Substitutions in a minibinder against an ACT domain-containing protein

The target is an ACT domain-containing protein from Alphaproteobacteria.

Target sequence: MTWPANDSGATRNWLFLVEMEDGADALLRALGPFPAQGARVARMAMEVSGDIARLEVEANGLDEERAAYLRTRLQQLASVRSVAAGWR

Starting minibinder sequence: SRHFRFYLEGEEVLVLIRFLYYAMGEIPLKEELRKKIEEEILKMVKDKDVRRFVIKQLEKAAKKFPENAEYYNELIKRVKEVEQ

A model of the two together, with the target as the first chain:
């Protein structure tokens, strides 16, 4: 009998706050990485002011390591100005 | 002056994402599923902020894919006819 793997990577409900240039391509690029990391998007909110959009994404199925990686990948998108991430 | 805010949850998020991917040419949709998604979008655009967002994205799609502009412009007309 093997012991279960260490639970240091427990999954949580994560909230991502993404500020980006507003555009259909930007939204698709921002949302695509979530399923690639195994995240399920439970809800979203979008606020647009001028040419800037603020996207709030609540996702589950992410452990802390994958959430940090996802935050980094989102930050690397050209249209994305900032990303914050936290669990609840 | 372009300010709007909307909130989606559950299947509304999936409907919007799938619609946008289709509109921007990222995925195909069979006719029956496309019509079903369009009807769900028409329900969601009763919220005026969702309506403005959807119209904006369809206008961008029409510019990006002028060969499909008749479809996008007809859909924009249908969306605008929703008055709530």

Every structure and every outcome described here is a computed prediction, not a measurement.

1. What does L20I do in the binder's first helix? Predicted binding is about the same, so the starting design remains the baseline, the best design so far and the one on which the next mutant is built. The binder's Leu20 rests against Leu27 in a target helix, whereas Ile20 finds no steady partner. Elsewhere, binder Phe6 gains contact with target Met44, and binder Arg5 loses its salt bridge to target Glu47. These changes may offset one another.

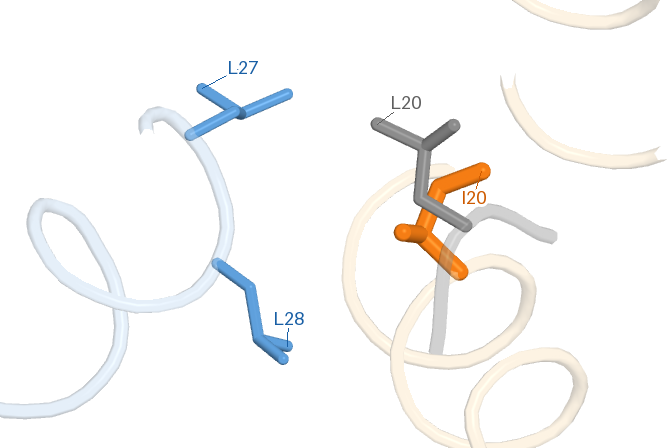
L20I beside target Leu27 and Leu28, with the old side chain in gray, the new one in orange and the target's residues in blue. Each close-up shows one of several predicted models, with close polar atoms joined by dashes; the discussion ignores those that don't recur across predictions.

2. How does Y7V, in the binder's first strand, affect the design? This mutant is a better predicted binder and becomes the baseline. Val7 touches target Arg43 and Ala45 just as tyrosine did, and the changes at binder Phe6 and Arg5 repeat those of the previous mutant. The benefit may instead come from the backbone: this strand pairs with a target strand, and valine, branched at its beta carbon, favors the extended shape that pairing requires.

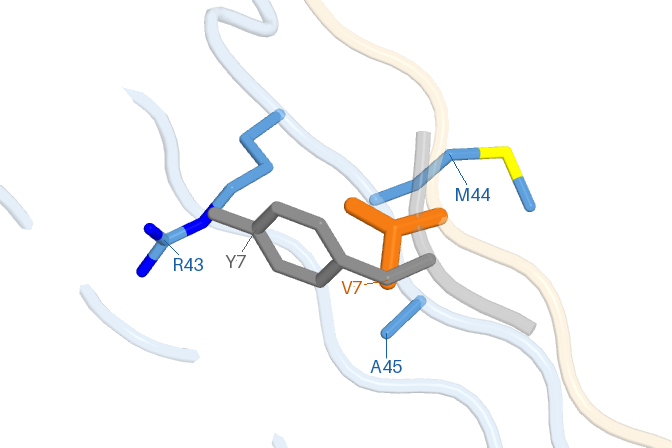
Y7V with target Arg43, Met44 and Ala45.

3. What about V7W at the same position? The predicted effect is negative, and Val7 stays. Tryptophan still lies against target Arg43 and Ala45, and binder Phe53 gains contact with target Met46. However, the binder's Leu16 and Leu20 lose their hold on target Met44 and Leu27, respectively. A bulky ring on the strand may disturb how the first helix sits.

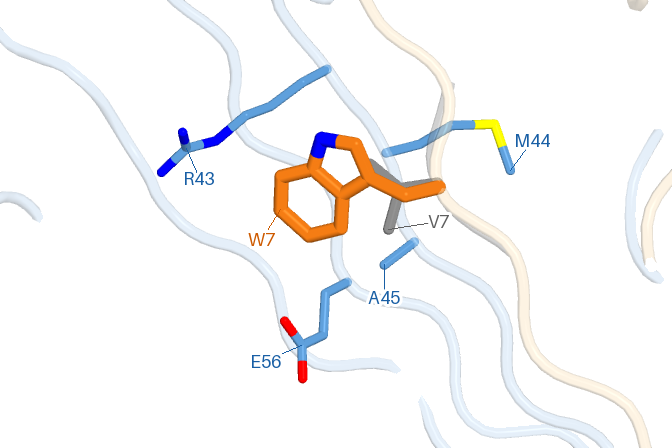
V7W with target Arg43, Met44, Ala45 and Glu56.

4. What follows from V13A in the first helix? The mutant is expected to be a weaker binder and is set aside. The binder's Val13 nestles against target Val41, Arg43 and Met44, while alanine only grazes Val41 and Met44. Removing two methyl groups probably leaves this spot underfilled, and a new hydrogen bond from binder Tyr21 to the backbone of target Gly32 does not appear to compensate.

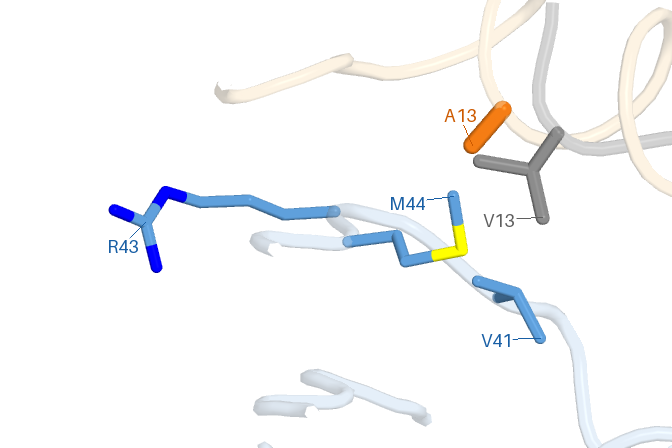
V13A facing target Val41, Arg43 and Met44.

5. How do R2N and F4Y fare together? They bring a large predicted gain, and both enter the baseline. Binder Asn2 and Tyr4 keep their predecessors' backbone hydrogen bonds to target Gly50 and Val48, and the ring still leans on Val48. Farther away, binder Phe53 meets target Met46 and binder Lys56 bonds to the backbone of target Gly50, while binder Phe6 leaves target Met44. The unchanged local contacts do not explain so large an effect, and neither substitution can be credited alone.

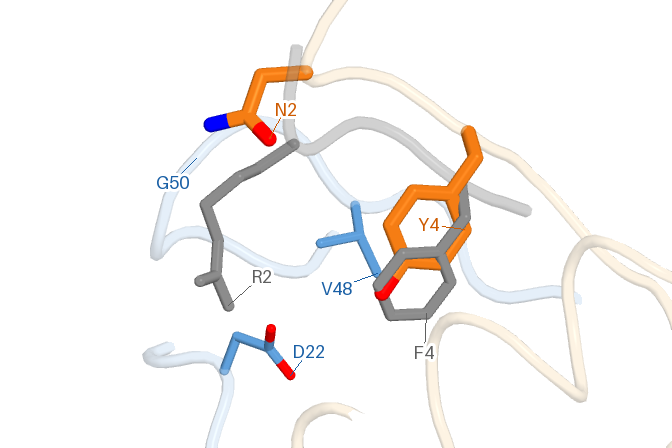
F4Y and R2N near target Asp22, Val48 and Gly50.

6. What happens with V7K, L16I and F53H? This is a much poorer predicted binder, so the baseline stands. Binder Lys7 keeps target Ala45 but loses Arg43, and binder Ile16 lacks leucine's contact with target Met44. In the binder's third helix, His53 touches target Leu27 and Met46 as phenylalanine did. A positive charge near an arginine, a lost nonpolar contact and a more polar ring on a greasy patch could each contribute.

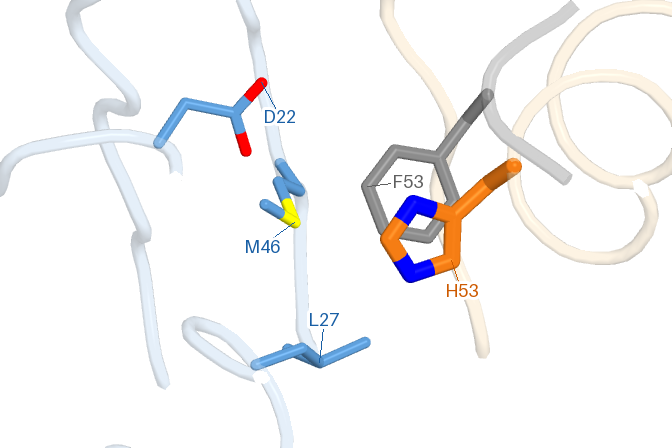
F53H with target Asp22, Leu27 and Met46.

7. Where do V7P, L16G and K60R lead? The result is a large predicted loss, and none is kept. In the baseline, binder Val7 touches target Arg43 and Ala45, binder Leu16 touches target Met44, and binder Lys60 bonds to the backbone of target Asp22. The mutant cannot be placed reliably on the target, so its contacts are unknown. Proline tends to disrupt strands and glycine to loosen helices, which suggests damage to the binder's own fold.

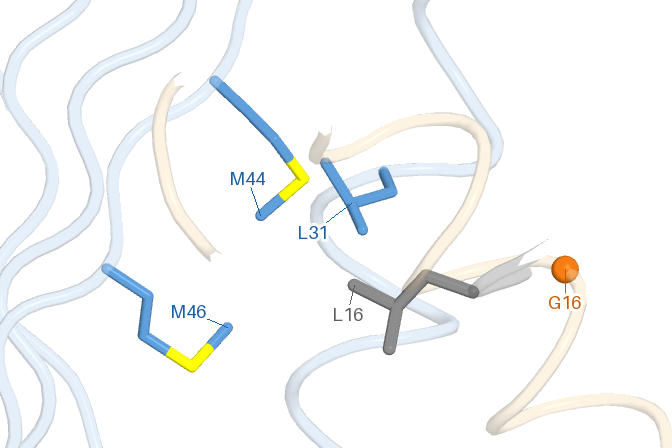
L16G, with the mutant laid onto the baseline's pose, near target Leu31, Met44 and Met46.

8. What is the effect of I17M, Q57S and K60E? The mutant is expected to be a stronger binder, and all three are carried forward. Binder Met17 keeps isoleucine's contact with target Leu31 and also reaches Pro35. Binder Ser57 gives up glutamine's hydrogen bonds to target Asp22 and Ala24, while binder position 60 switches its hydrogen bond from the backbone of Asp22 to that of Ala24. The binder's Phe6, Val13 and Phe53 add contacts with target Met44, Arg43 and Gly23, respectively. Broader packing may outweigh the lost bonds, though each substitution's share is unknown.

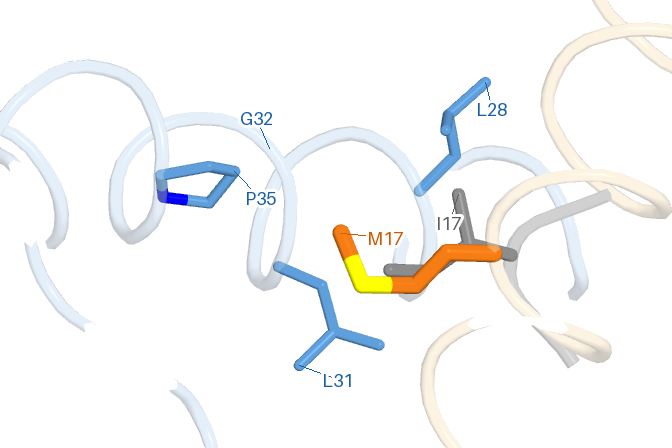
I17M among target Leu28, Leu31, Gly32 and Pro35.

9. How does the design respond to M24L, F53M and E60Y? The predicted effect is negative, leaving the baseline in place. Binder Leu24 adds target Leu28 to the existing contact with target Ala24, and binder Tyr60 lies against target Asp25 in place of glutamate's hydrogen bond to Ala24. Binder Met53 only brushes target Leu27, where phenylalanine covered Gly23, Leu27 and Met46. Losing that broad ring is a plausible cause, but it is not tested alone.

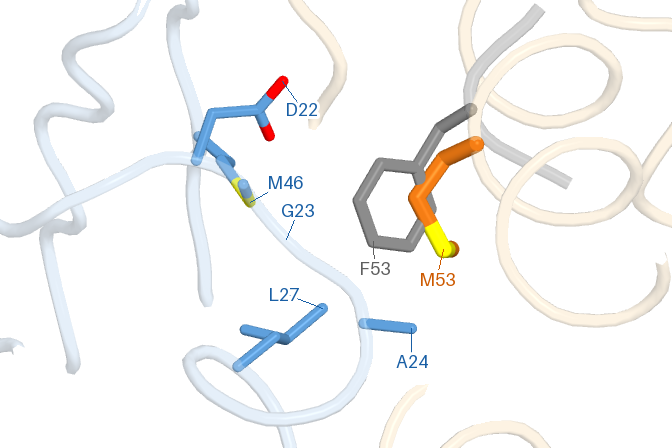
F53M with target Asp22, Gly23, Ala24, Leu27 and Met46.

10. What does Y21G do in the first helix? It yields a predicted gain and joins the baseline. The binder's Tyr21 lay against target Leu28, which glycine hardly reaches. Binder Met17 now takes up Leu28 and leaves target Pro35, while binder Leu16 and Leu20 draw back from target Met44 and Leu27. Removing the ring may let the helices settle differently, but the contacts do not clearly explain the gain, and glycine usually costs a helix some stability.

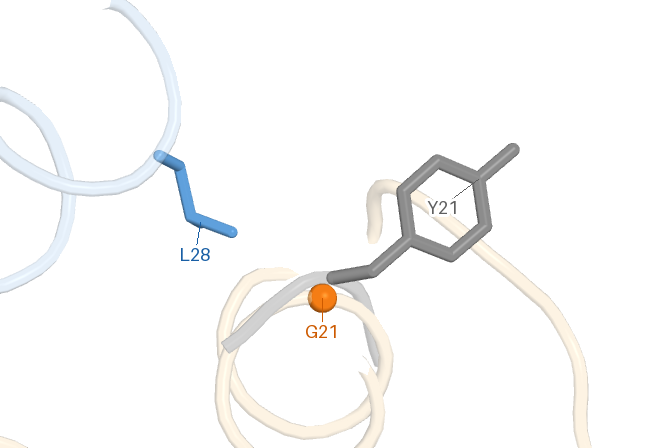
Y21G opposite target Leu28.

11. What comes of combining V7A and L16P? This mutant is expected to be a far weaker binder and is dropped. Beforehand, binder Val7 sits against target Arg43 and Ala45, and binder Leu16 only skims target Leu27; afterward, no trustworthy arrangement of the complex emerges. Since Leu16 has little direct contact to lose, the cause may be structural, with proline breaking the helix and alanine supporting the strand less well than valine.

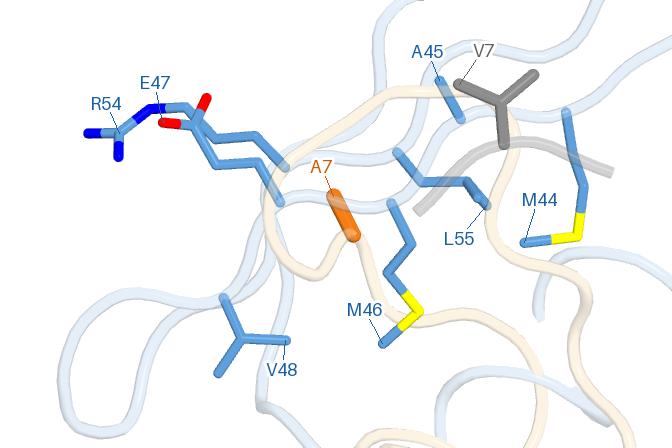
V7A, with the mutant superimposed on the baseline's pose, alongside target Met44, Ala45, Met46, Glu47 and Val48.

12. How does L20M compare with the baseline? It is a poorer predicted binder, so Leu20 is retained. Methionine keeps leucine's contacts with target Ala24 and Leu28 and adds Leu27. Meanwhile, binder Met17 loses target Leu28, and binder Arg5 loses its salt bridge to target Glu56. The longer, more flexible side chain may gain its extra contact at the expense of the fit elsewhere.

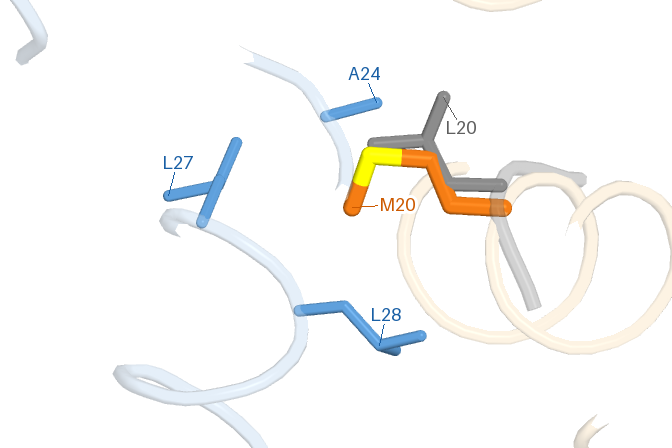
L20M against target Ala24, Leu27 and Leu28.

13. What do M24I and F53Y do as a pair? The predicted effect is strongly negative, and neither is adopted. Binder Ile24 keeps target Leu28 but loses Ala24, and binder Leu20 loses both. Binder Tyr53 holds target Leu27 and Met46 but no longer Gly23. Beta branching may fit this helix poorly, or the added hydroxyl may crowd the ring's site; the pair does not separate these possibilities.

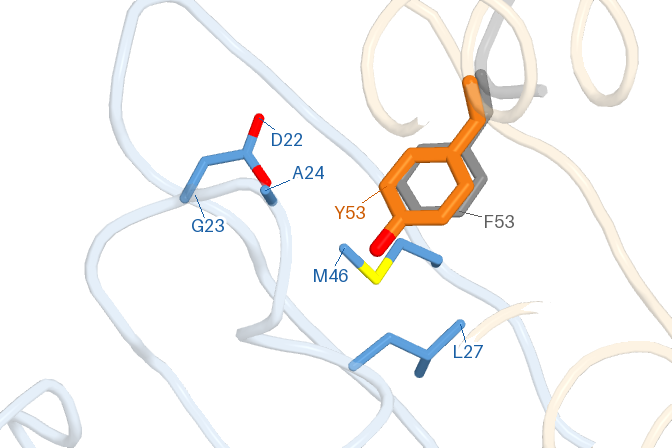
F53Y with target Asp22, Gly23, Ala24, Leu27 and Met46.

14. What happens with Y4L in the first strand? Predicted binding is essentially unchanged, and the baseline keeps Tyr4. Leucine preserves both the backbone hydrogen bond and the side-chain contact with target Val48, suggesting that an aromatic ring is not essential here. Binder Asn2 loses its backbone pairing with target Gly50, and binder Arg5 its salt bridge to target Glu56, at no evident net cost.

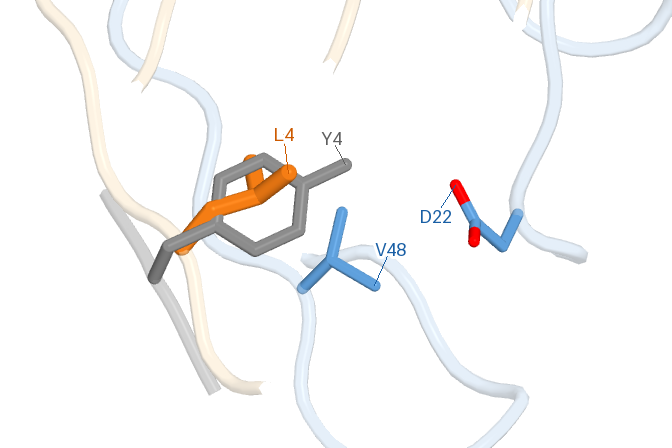
Y4L near target Asp22 and Val48.

15. How do N2R, R5K and L8P play out? They give a predicted loss, and the baseline holds. Binder Arg2 trades one hydrogen bond to target Gly50 for a salt bridge to target Asp51. Binder Lys5 still touches target Glu47 but lacks arginine's bridge to target Glu56. Binder Pro8 keeps a backbone hydrogen bond and side-chain contact with target Met44, although binder Phe6 loses touch with that residue. Proline has no backbone NH to donate and may strain the paired strand, but its role is not isolated.

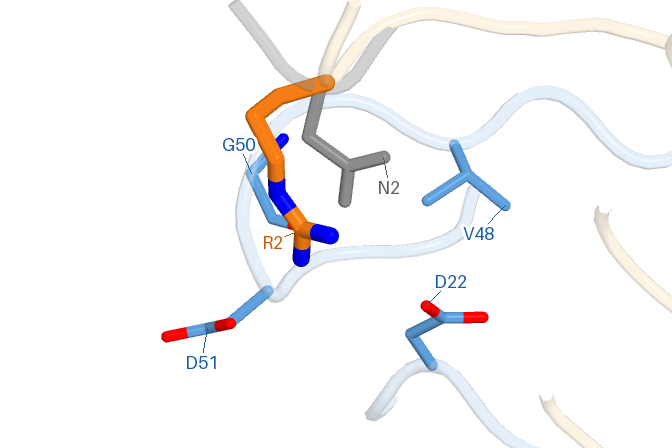
N2R with target Asp22, Val48, Gly50 and Asp51.

16. What if Y4L is combined with V7T? The predicted effect is neutral, and the baseline is unchanged. Binder Leu4 again keeps target Val48, and binder Thr7 takes over valine's contacts with target Arg43 and Ala45. Because Y4L alone is also neutral, threonine seems a fair stand-in for valine. That fits a preference for a compact, beta-branched residue at this strand position.

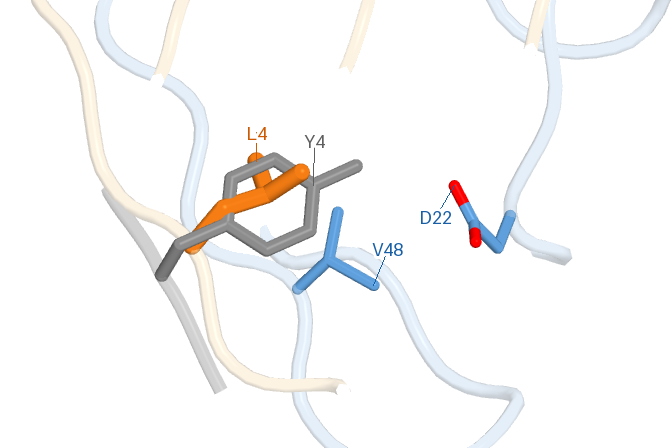
Y4L in the double mutant, near target Asp22 and Val48.

17. What results from E9S, M24F and E40K? There is no clear predicted gain or loss, so none is carried forward. Binder Ser9 gives up glutamate's salt bridge to target Arg43, binder Phe24 covers target Ala24 and Leu28 as methionine did, and binder position 40 has no lasting target contact either way. The binder's Phe6 and Leu8 lose side-chain contact with target Met44. A new salt bridge from binder Lys64 to target Asp25, and contact between binder Met17 and target Leu27, may balance these losses.

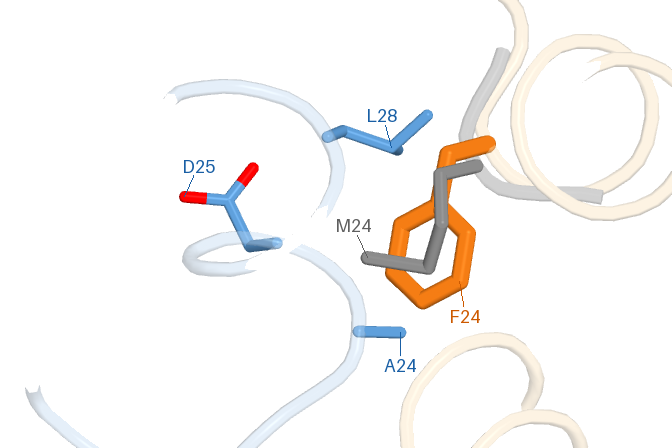
M24F beside target Ala24, Asp25 and Leu28.

The best design overall is mutant 10, which carries R2N, F4Y, Y7V, I17M, Y21G, Q57S and K60E. It is a far better predicted binder than the starting design, and its interface is modelled with confidence.

Final sequence: SNHYRFVLEGEEVLVLMRFLGYAMGEIPLKEELRKKIEEEILKMVKDKDVRRFVIKSLEEAAKKFPENAEYYNELIKRVKEVEQ

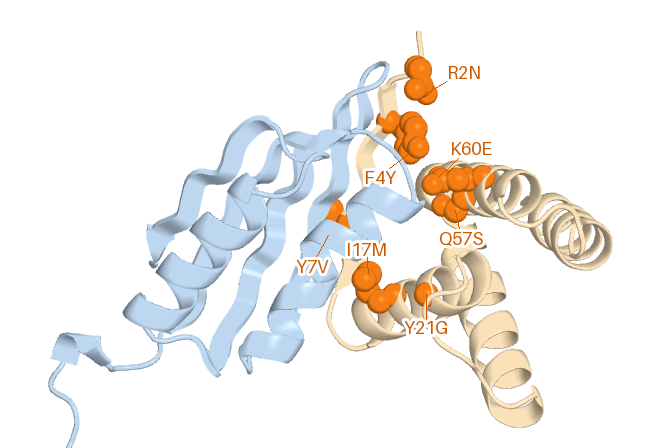
The whole final complex, with the target in pale blue, the binder in pale orange and the side chains that differ from the start as orange spheres.

What, then, does this target want from a binder? The predictions favor a strand that pairs with the target's own, with backbone hydrogen bonds from binder positions 2, 4, 6, 8 and 10 to target Gly50, Val48, Met46, Met44 and Ala42. Binder position 7 does best with a compact, beta-branched residue, valine or threonine. Asn2 and Tyr4 are favored as a pair, though leucine serves about as well at position 4. The binder's nonpolar Phe6 and Leu8 cover the target strand's methionines, and its Val13 fills a spot by target Val41 and Met44 for which alanine appears too small.

Against the target's helix, the predictions favor nonpolar side chains: binder Met17, Leu20 and Met24 cover target Ala24, Leu28 and Leu31, with glycine preferred to tyrosine at binder position 21. Binder Phe53 spans target Gly23, Leu27 and Met46, and every mutant replacing it is a poorer predicted binder, though each has other substitutions too. Around this core, the binder's Arg5, Glu9 and Lys56 form salt bridges to target Glu56, Arg43 and Asp22, but the first two can be lost with no net predicted cost.

The predictions argue against large rings at binder position 7, alanine at 13 and methionine at 20. On the less direct evidence of combined substitutions, they also argue against more polar rings at 53, proline in the pairing strand, and proline or glycine at helix position 16.